Client: The target is the damage-inducible protein DinB from Chloroflexota, with this sequence: MERMINRDGLMALYSYNAYANGLLLDTVEKLTEEQFSRRCSPSHGSVRSLLLHMLECEAFFLAQCQGQRFELEVASLPALADIRRQWRQLAEEQQGWITSLTHAGLTRQVRLELRGQELVFAVWELLLQAVVHSVHHRGELSVVCTGLGYPLPTMDIILHFIKQRGQSWPFD

The starting binder is a nanobody: QVQLQESGGGLVQPGGSLRLSCAASGSFFITSDLGWYRQPPGKQREWVATITPNERTKYADSVKGRFAISRDNAKNTVYLQMNDLKPEDTAVYYCNAARIFGESWGQGTQVTVSS

In silico complex, binder last:
Amino acid sequence: MERMINRDGLMALYSYNAYANGLLLDTVEKLTEEQFSRRCSPSHGSVRSLLLHMLECEAFFLAQCQGQRFELEVASLPALADIRRQWRQLAEEQQGWITSLTHAGLTRQVRLELRGQELVFAVWELLLQAVVHSVHHRGELSVVCTGLGYPLPTMDIILHFIKQRGQSWPFD
Amino acid sequence: QVQLQESGGGLVQPGGSLRLSCAASGSFFITSDLGWYRQPPGKQREWVATITPNERTKYADSVKGRFAISRDNAKNTVYLQMNDLKPEDTAVYYCNAARIFGESWGQGTQVTVSS
């Protein structure tokens, strides 16, 4: 049996990704404009830049999976509200599209160019890359936001699963 | 997509200085690696300098210590400060914005270093 993540697994991951990004953005909303723009992200300069990087990567990989030209309309120095609006739209598109995928659709090979090199990946690998990449950067943002005085809330995926089932979180 | 427009080129004497500017319009400037390339007369285009979103810089050996790249994300502008210019720095200078999924180029600005 081929090792892959099936549609239902990807739906769980993408449902969680939207939930976690929402919690992140709620915390970021508490920052002043100076804090939002402050040079405190080791990888991308500022909280604003790192959020935009996450958004554009999620949008890029979805577009590649769909065989579409990558487009994302944001201002050159976007406000948080613009980032949140674009991400909400993207999350709906991600989940709607993944719901429509078959096994053949998930295993379809996608050729893409990264830093001038042509590489080939399955659709399910690119979908997985996008959400794992966002987990990676949410970890950086947790450290950065804590340093700014606004630690992120608990983002364990099992908390998301429990809330979807209407159960109480036993560590409250 | 990023659209790029260079300015600041011109004629300068050896030992002089120029500052090139590259104004960007469109999305994603702040997440791009930005760079300067140059094409000397009769030669292939060559890399000059790069600056990352976190402002880490790299330079070609031929310009180290003389050129400084910088970026101003609030103004969507990348700069190349060129000091102690030499005749071999004569070239058309191009700015570049690169991300993992693509790149954009400006049209170029002429720098001429002669007496």

How does it sit on the target?

Consultant: All structures and binding outcomes here are computer predictions, not measurements. Numbering runs sequentially along each chain rather than following an antibody scheme.

In the binder's CDR1, Ser27 hydrogen-bonds to the backbone of target Leu72, while Phe28, Ile30 and Thr31 lie along the target helix carrying Leu52 and Glu56. In CDR2, Asn54 and Glu55 meet a target loop at Pro42 and Arg39. In CDR3, Arg99 forms a salt bridge with target Glu56, Ile100 touches target Arg115, and Phe101 rests against target Glu56, Phe60 and Phe70.

Client: The first step is T52K, at a CDR2 threonine with no stable target contact. What does it do to binding?

Consultant: It enhances predicted binding, so this variant becomes the parent, the design that further substitutions build on. Lys52 makes no lasting contact either, so the contacts don't explain the gain.

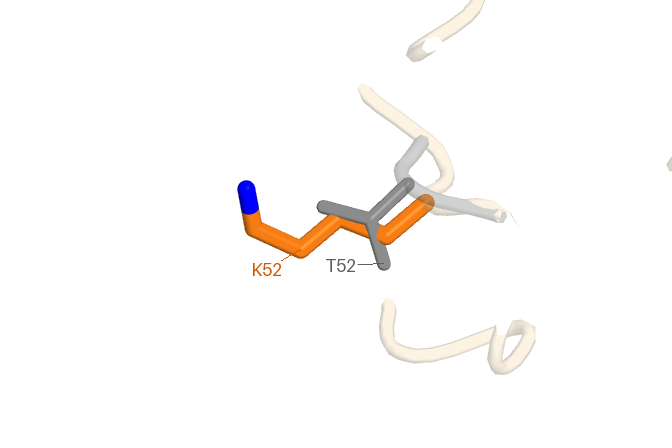
T52K, with the old side chain gray and the new one orange; target residues, otherwise blue, are too distant to appear. Here and below, any dashes link polar atoms that lie close in one sampled model; the text follows the consensus of the predictions, so the two can differ.

Client: Binder Thr31 sits against target Leu52, His53 and Glu56, hydrogen-bonding to the glutamate. Does T31R make a better binder?

Consultant: No, a far worse one is predicted. The variant has no reliable placement on the target. Arginine is probably too long for a site where threonine fits closely against the helix.

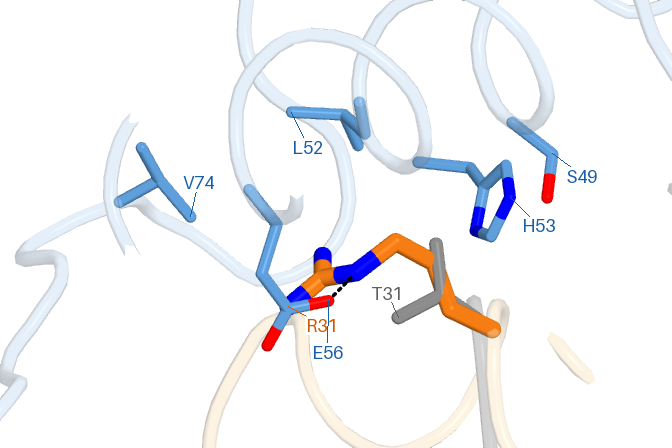
T31R beside target Leu52, His53 and Glu56.

Client: F28L/T31N/D33N changes that threonine and two CDR1 neighbours: Phe28, touching target Glu56, Phe70 and Leu72, and Asp33, salt-bridged to target Arg115. Where does it land relative to the parent?

Consultant: Far below it in predicted binding. Leu28 keeps the old contacts and adds target Val74, but Asn31 hydrogen-bonds to the backbone of target Ser49 instead of to Glu56. The Arg115 bridge disappears, and binder Glu55 stops packing against target Arg39. The lost polar pairings may matter, though no substitution is isolated.

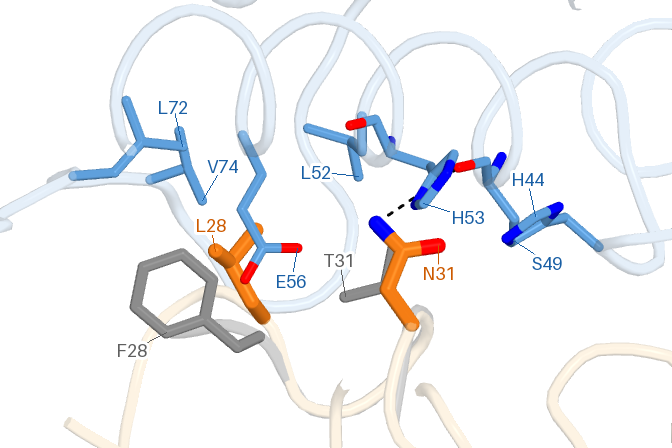
F28L/T31N near target Ser49, Glu56 and Leu72.

Client: Binder Ile30 lies against target Arg48, Ser49 and Leu52, while Arg99 in this parent only grazes target Glu56 and Arg115. With I30Y/R99S, does the binder hold on any differently?

Consultant: Yes, it is predicted to lose some hold. Tyr30 trades target Arg48 for Glu56 and a hydrogen bond to the Ser76 backbone, and Ser99 has no steady partner. Binder Phe28 and Thr31 both lose packing, suggesting that the tyrosine ring displaces CDR1.

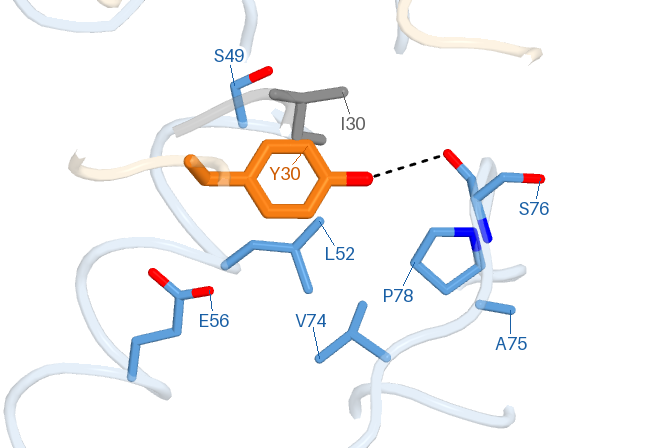
I30Y among target Ser49, Leu52, Glu56 and Ser76.

Client: F28R/T31S/P53F replaces Phe28 and Thr31, both touching target Glu56, and CDR2's Pro53, which rests on target His44. Explain what it does to binding.

Consultant: It severely impairs predicted binding, leaving no dependable pose from which to read contacts. Losing threonine's methyl group or proline's rigidity could contribute, but the three effects can't be separated.

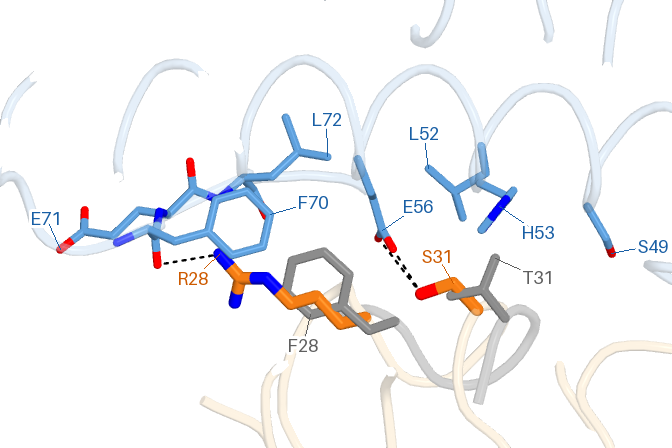
F28R/T31S near target Leu52, Glu56 and Phe70.

Client: F28S/F29I removes two CDR1 rings: Phe28, against target Glu56, Phe70 and Leu72, and Phe29, with no regular target partner. Is this a better binder?

Consultant: Yes, by prediction, and it becomes the parent. Ser28 touches target Ser76 and hydrogen-bonds to its backbone. The binder's Ile30 backbone gains a hydrogen bond to target Ser49, and framework Asn76 meets target Ser76. A small polar residue may let CDR1 settle closer, although Ile29 could also contribute.

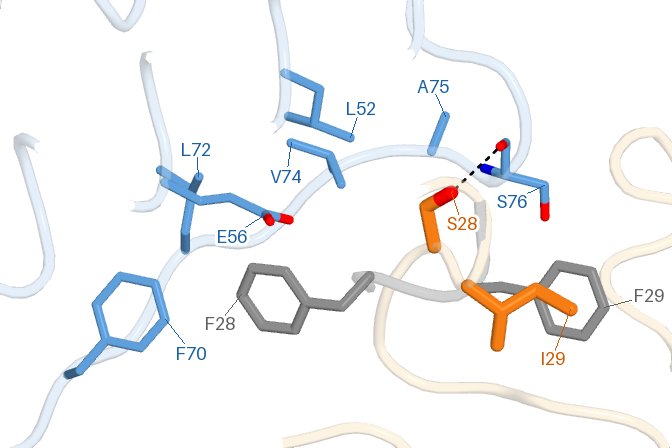
F28S/F29I with target Phe70, Leu72 and Ser76.

Client: S28Y/I30Y replaces that serine on target Ser76 and the isoleucine on target Arg48, Ser49 and Leu52. Where does it land against the parent?

Consultant: Below it, in the predictions. Tyr28 hydrogen-bonds to target Glu56, Tyr30 extends to target Leu77 and Pro78, and binder Asp33 bridges to target Arg115. However, binder Ser27 loses its bond to target Leu72, and binder Asn76 leaves target Ser76. The rings seem to add contacts at the expense of the loop's fit.

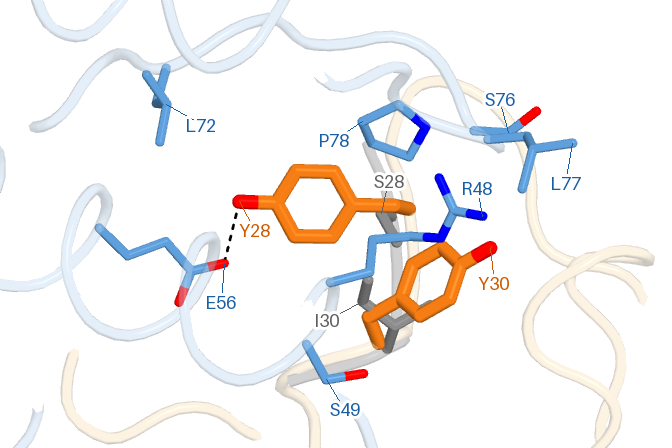
S28Y/I30Y among target Arg48, Glu56, Ser76 and Pro78.

Client: I30E/N54D changes the same isoleucine and binder Asn54, which hydrogen-bonds to the backbone of target Pro42. Does the hold change?

Consultant: Yes, the modelled hold is far weaker, and no trustworthy pose emerges. Glutamate would put a charge beside target Leu52, and aspartate can't donate a side-chain hydrogen bond to a backbone carbonyl. Either might be responsible.

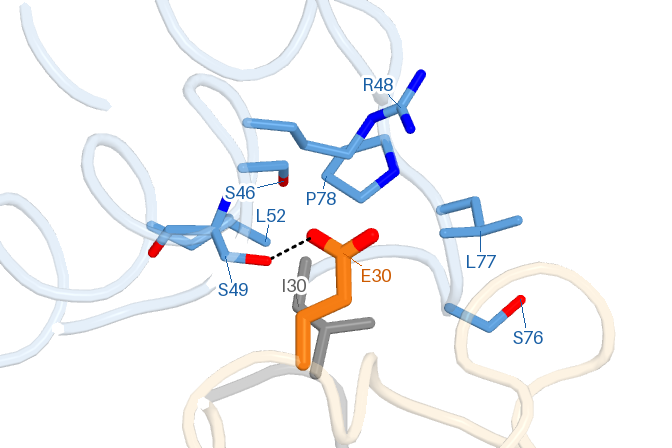
I30E near target Arg48, Ser49 and Leu52.

Client: What does N54P alone do to binding, replacing that asparagine bonded to target Pro42?

Consultant: It greatly impairs computed binding. Pro54 touches target Arg39 and Pro42 without the hydrogen bond, and binder Ile30 loses its backbone bond to target Ser49. Proline has no donor and restricts the backbone, both likely drawbacks here.

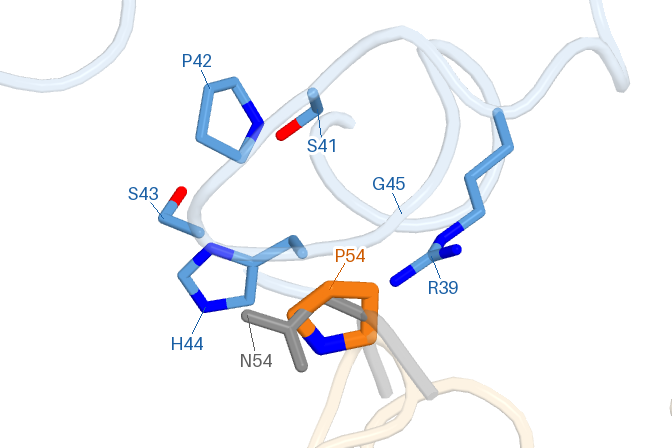
N54P beside target Arg39 and Pro42.

Client: S32A/R56D/G102L alters one residue in each CDR, none in steady contact with the target. Does it make a better binder?

Consultant: Yes, it is predicted to, and all three substitutions pass into the new parent. Leu102 lies against target Phe60 and Phe70, while Ala32 and Asp56 still lack stable contacts. Binder Phe101 gains target Phe61 and Leu114, and binder Arg99 packs against target Glu56. Better coverage of the aromatic patch is a plausible cause, though Leu102 isn't tested alone.

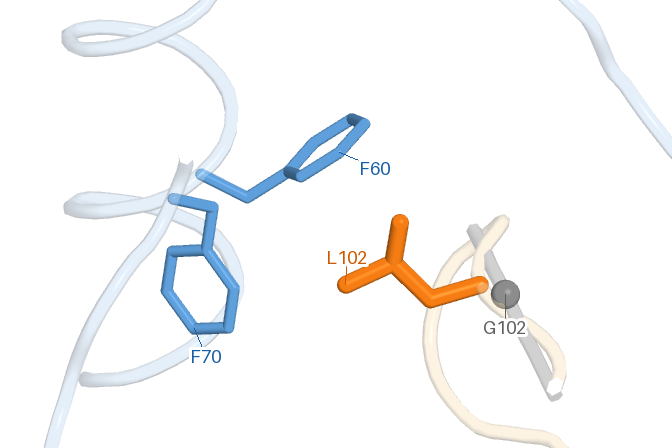
G102L with target Phe60 and Phe70.

Client: Binder Ser28 bonds to target Ser76, and binder Asn54 now bonds to target Arg39 and Pro42. Where does S28Y/N54H land?

Consultant: Below the parent in predicted binding. His54 keeps the backbone bond to Arg39 but swaps the Pro42 bond for one to target Ser43. Tyr28 again reaches target Glu56, while binder Ser27 loses its Leu72 bond and binder Arg99 its Glu56 packing. Both Tyr28 variants disturb Ser27, which suggests crowding.

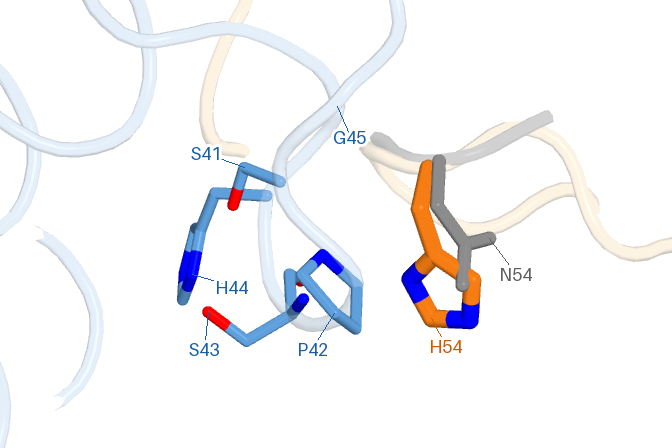
N54H beside target Pro42 and Ser43.

Client: CDR3's Ile100 now sits against target Glu56, Cys57 and Phe60. If we swap in I100V, is the hold any different?

Consultant: Not really; the predicted hold is about the same, and the parent keeps Ile100. Valine touches the same residues, so isoleucine's extra carbon appears dispensable.

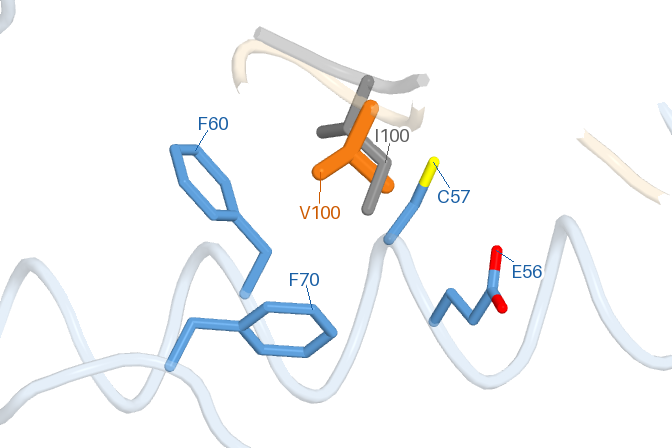
I100V against target Glu56, Cys57 and Phe60.

Client: In CDR1, Gly26 just brushes target Glu73, while Ile30 packs along the target helix and bonds through its backbone to Ser49 there. Explain what G26L/I30P does to binding.

Consultant: It sharply impairs predicted binding. Leu26 finds no lasting partner, and Pro30 only skims the surface. Binder Ser27 loses its bond to target Leu72, and binder Arg99 its packing on target Glu56. Proline lacks both isoleucine's reach and a backbone NH, which probably matters, though losing glycine's flexibility might too.

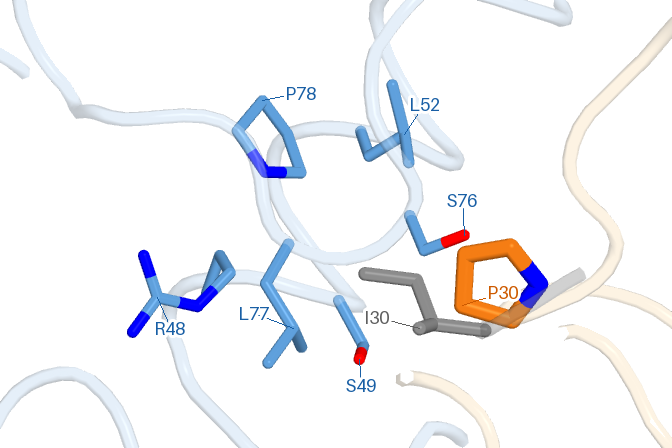
I30P near target Ser49, Leu52 and Ser76.

Client: Binder Phe101 touches target Phe60, Phe61 and Leu114, and binder Leu102 touches target Phe60 and Phe70. Does F101M/L102I improve the binder?

Consultant: No, it is predicted to be much the same, so the parent stays. Both replacements keep those partners, suggesting that this patch accepts hydrophobic side chains of several shapes.

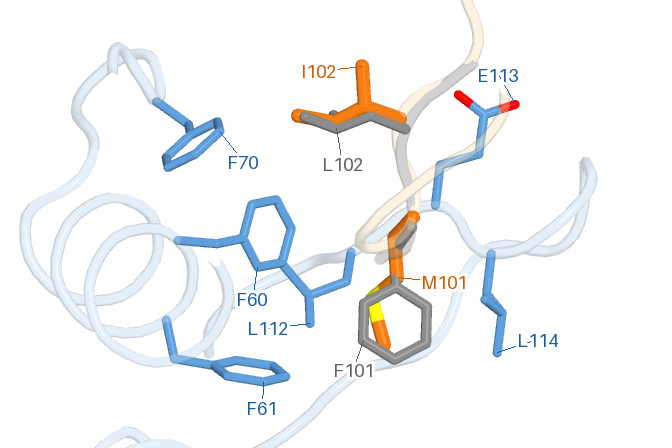
F101M/L102I among target Phe60, Phe61, Phe70 and Leu114.

Client: E55N/R99L replaces the binder residues salt-bridged to target Arg39 and Glu56, respectively. Where does it fall relative to the parent?

Consultant: Below it, as modelled. Asn55 and Leu99 still touch those partners, but neither is charged, and framework Ala74 loses contact with target Leu77. Packing alone apparently doesn't replace charge pairing, though each bridge's share is unknown.

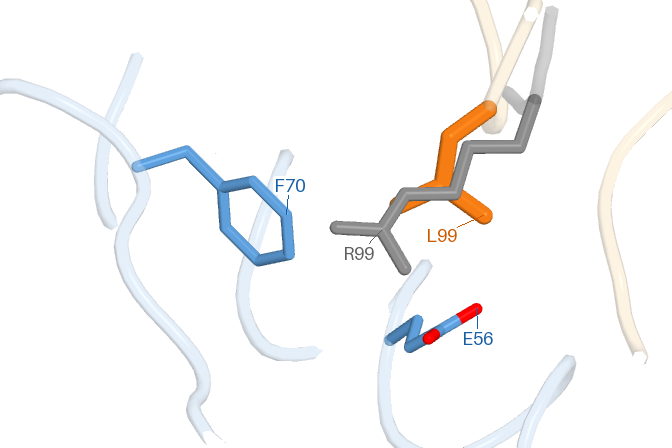
R99L near target Glu56 and Phe70.

Client: G26D/I30G changes the glycine near target Glu73 and the isoleucine on target Arg48, Ser49 and Leu52. Does the binder hold on differently?

Consultant: Yes, it is expected to lose much of its hold. Asp26 only grazes target Leu72 and Glu73, and Gly30 scarcely reaches Ser49. Binder Ser27's Leu72 bond and Arg99's packing are lost again. Removing the side chain at position 30 probably deprives CDR1 of an anchor.

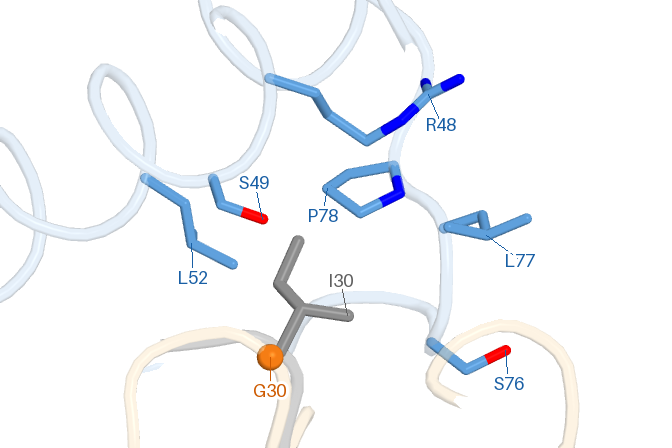
I30G with target Arg48, Ser49 and Leu52.

Client: In CDR3, Ala98 has no stable contact, Arg99 pairs with target Glu56, and Leu102 covers target Phe60 and Phe70. What does A98N/R99Y/L102V do to binding?

Consultant: It impairs predicted binding. Tyr99 hardly meets Glu56, and neither Asn98 nor Val102 engages the target steadily. Binder Phe101 shifts from target Phe61 and Leu114 to Glu56 and Phe70. The missing charge and valine's shorter reach are both plausible causes.

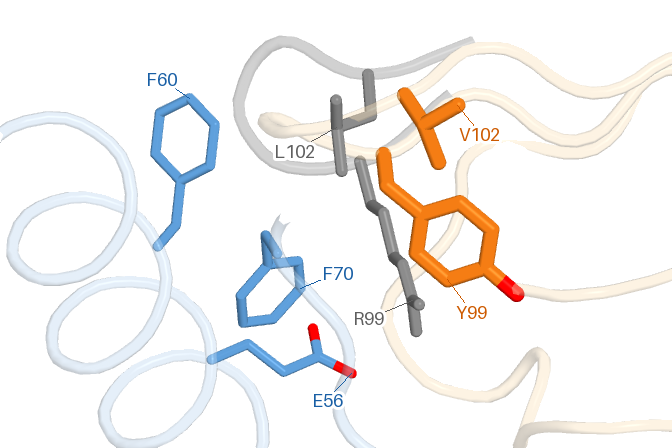
R99Y/L102V near target Glu56, Phe60 and Phe70.

Client: Binder Pro53 rests on target His44. Does P53Y make a better binder?

Consultant: No, a much worse one, by prediction. Tyr53 still touches His44 and adds packing and a hydrogen bond at target Ser43, so the contacts don't explain the drop. Proline may hold CDR2 in a useful shape.

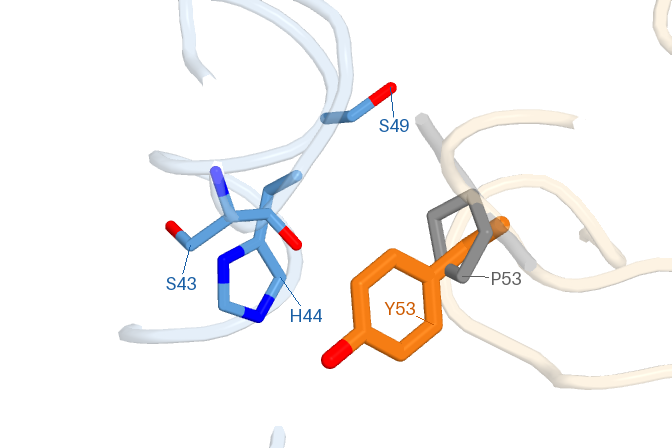
P53Y beside target Ser43, His44 and Ser49.

Client: Which design comes out best overall?

Consultant: The one carrying T52K, F28S/F29I and S32A/R56D/G102L. It has a confidently modelled interface and is predicted to bind far better than the start.

Its sequence is: QVQLQESGGGLVQPGGSLRLSCAASGSSIITADLGWYRQPPGKQREWVATIKPNEDTKYADSVKGRFAISRDNAKNTVYLQMNDLKPEDTAVYYCNAARIFLESWGQGTQVTVSS

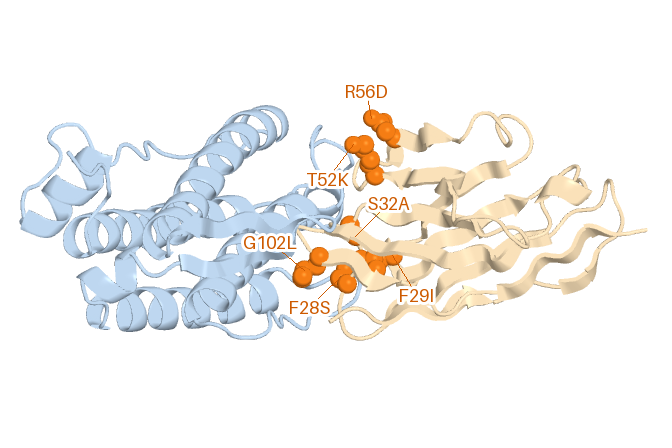
The whole final complex, with the target pale blue, the binder pale orange and side chains that differ from the start as orange spheres.

Client: So what does this target want from a binder?

Consultant: The predictions favor a compact CDR1, with Ser27 and Ser28 bonding to the backbone of the target loop from Leu72 to Ser76. Against the target helix, they favor branched, hydrophobic Ile30 and small Thr31, which hydrogen-bonds to target Glu56.

In CDR2, they favor Pro53 on target His44 and Asn54 bonding to the backbone of target Pro42. Complementary charges appear useful too, with binder Glu55 facing target Arg39 and binder Arg99 facing target Glu56.

Binder positions 100 to 102 do best as a hydrophobic stretch over target Phe60, Phe61, Phe70 and Leu114. There is latitude here, since Val100, or Met101 with Ile102, fares about equally.

The predictions disfavor arginine at binder position 31, tyrosine at 53 and proline at 54. On the less direct evidence of combined substitutions, they also disfavor tyrosine at 28, an aromatic, acidic, proline or glycine residue at 30, and removing the charges at 55 and 99.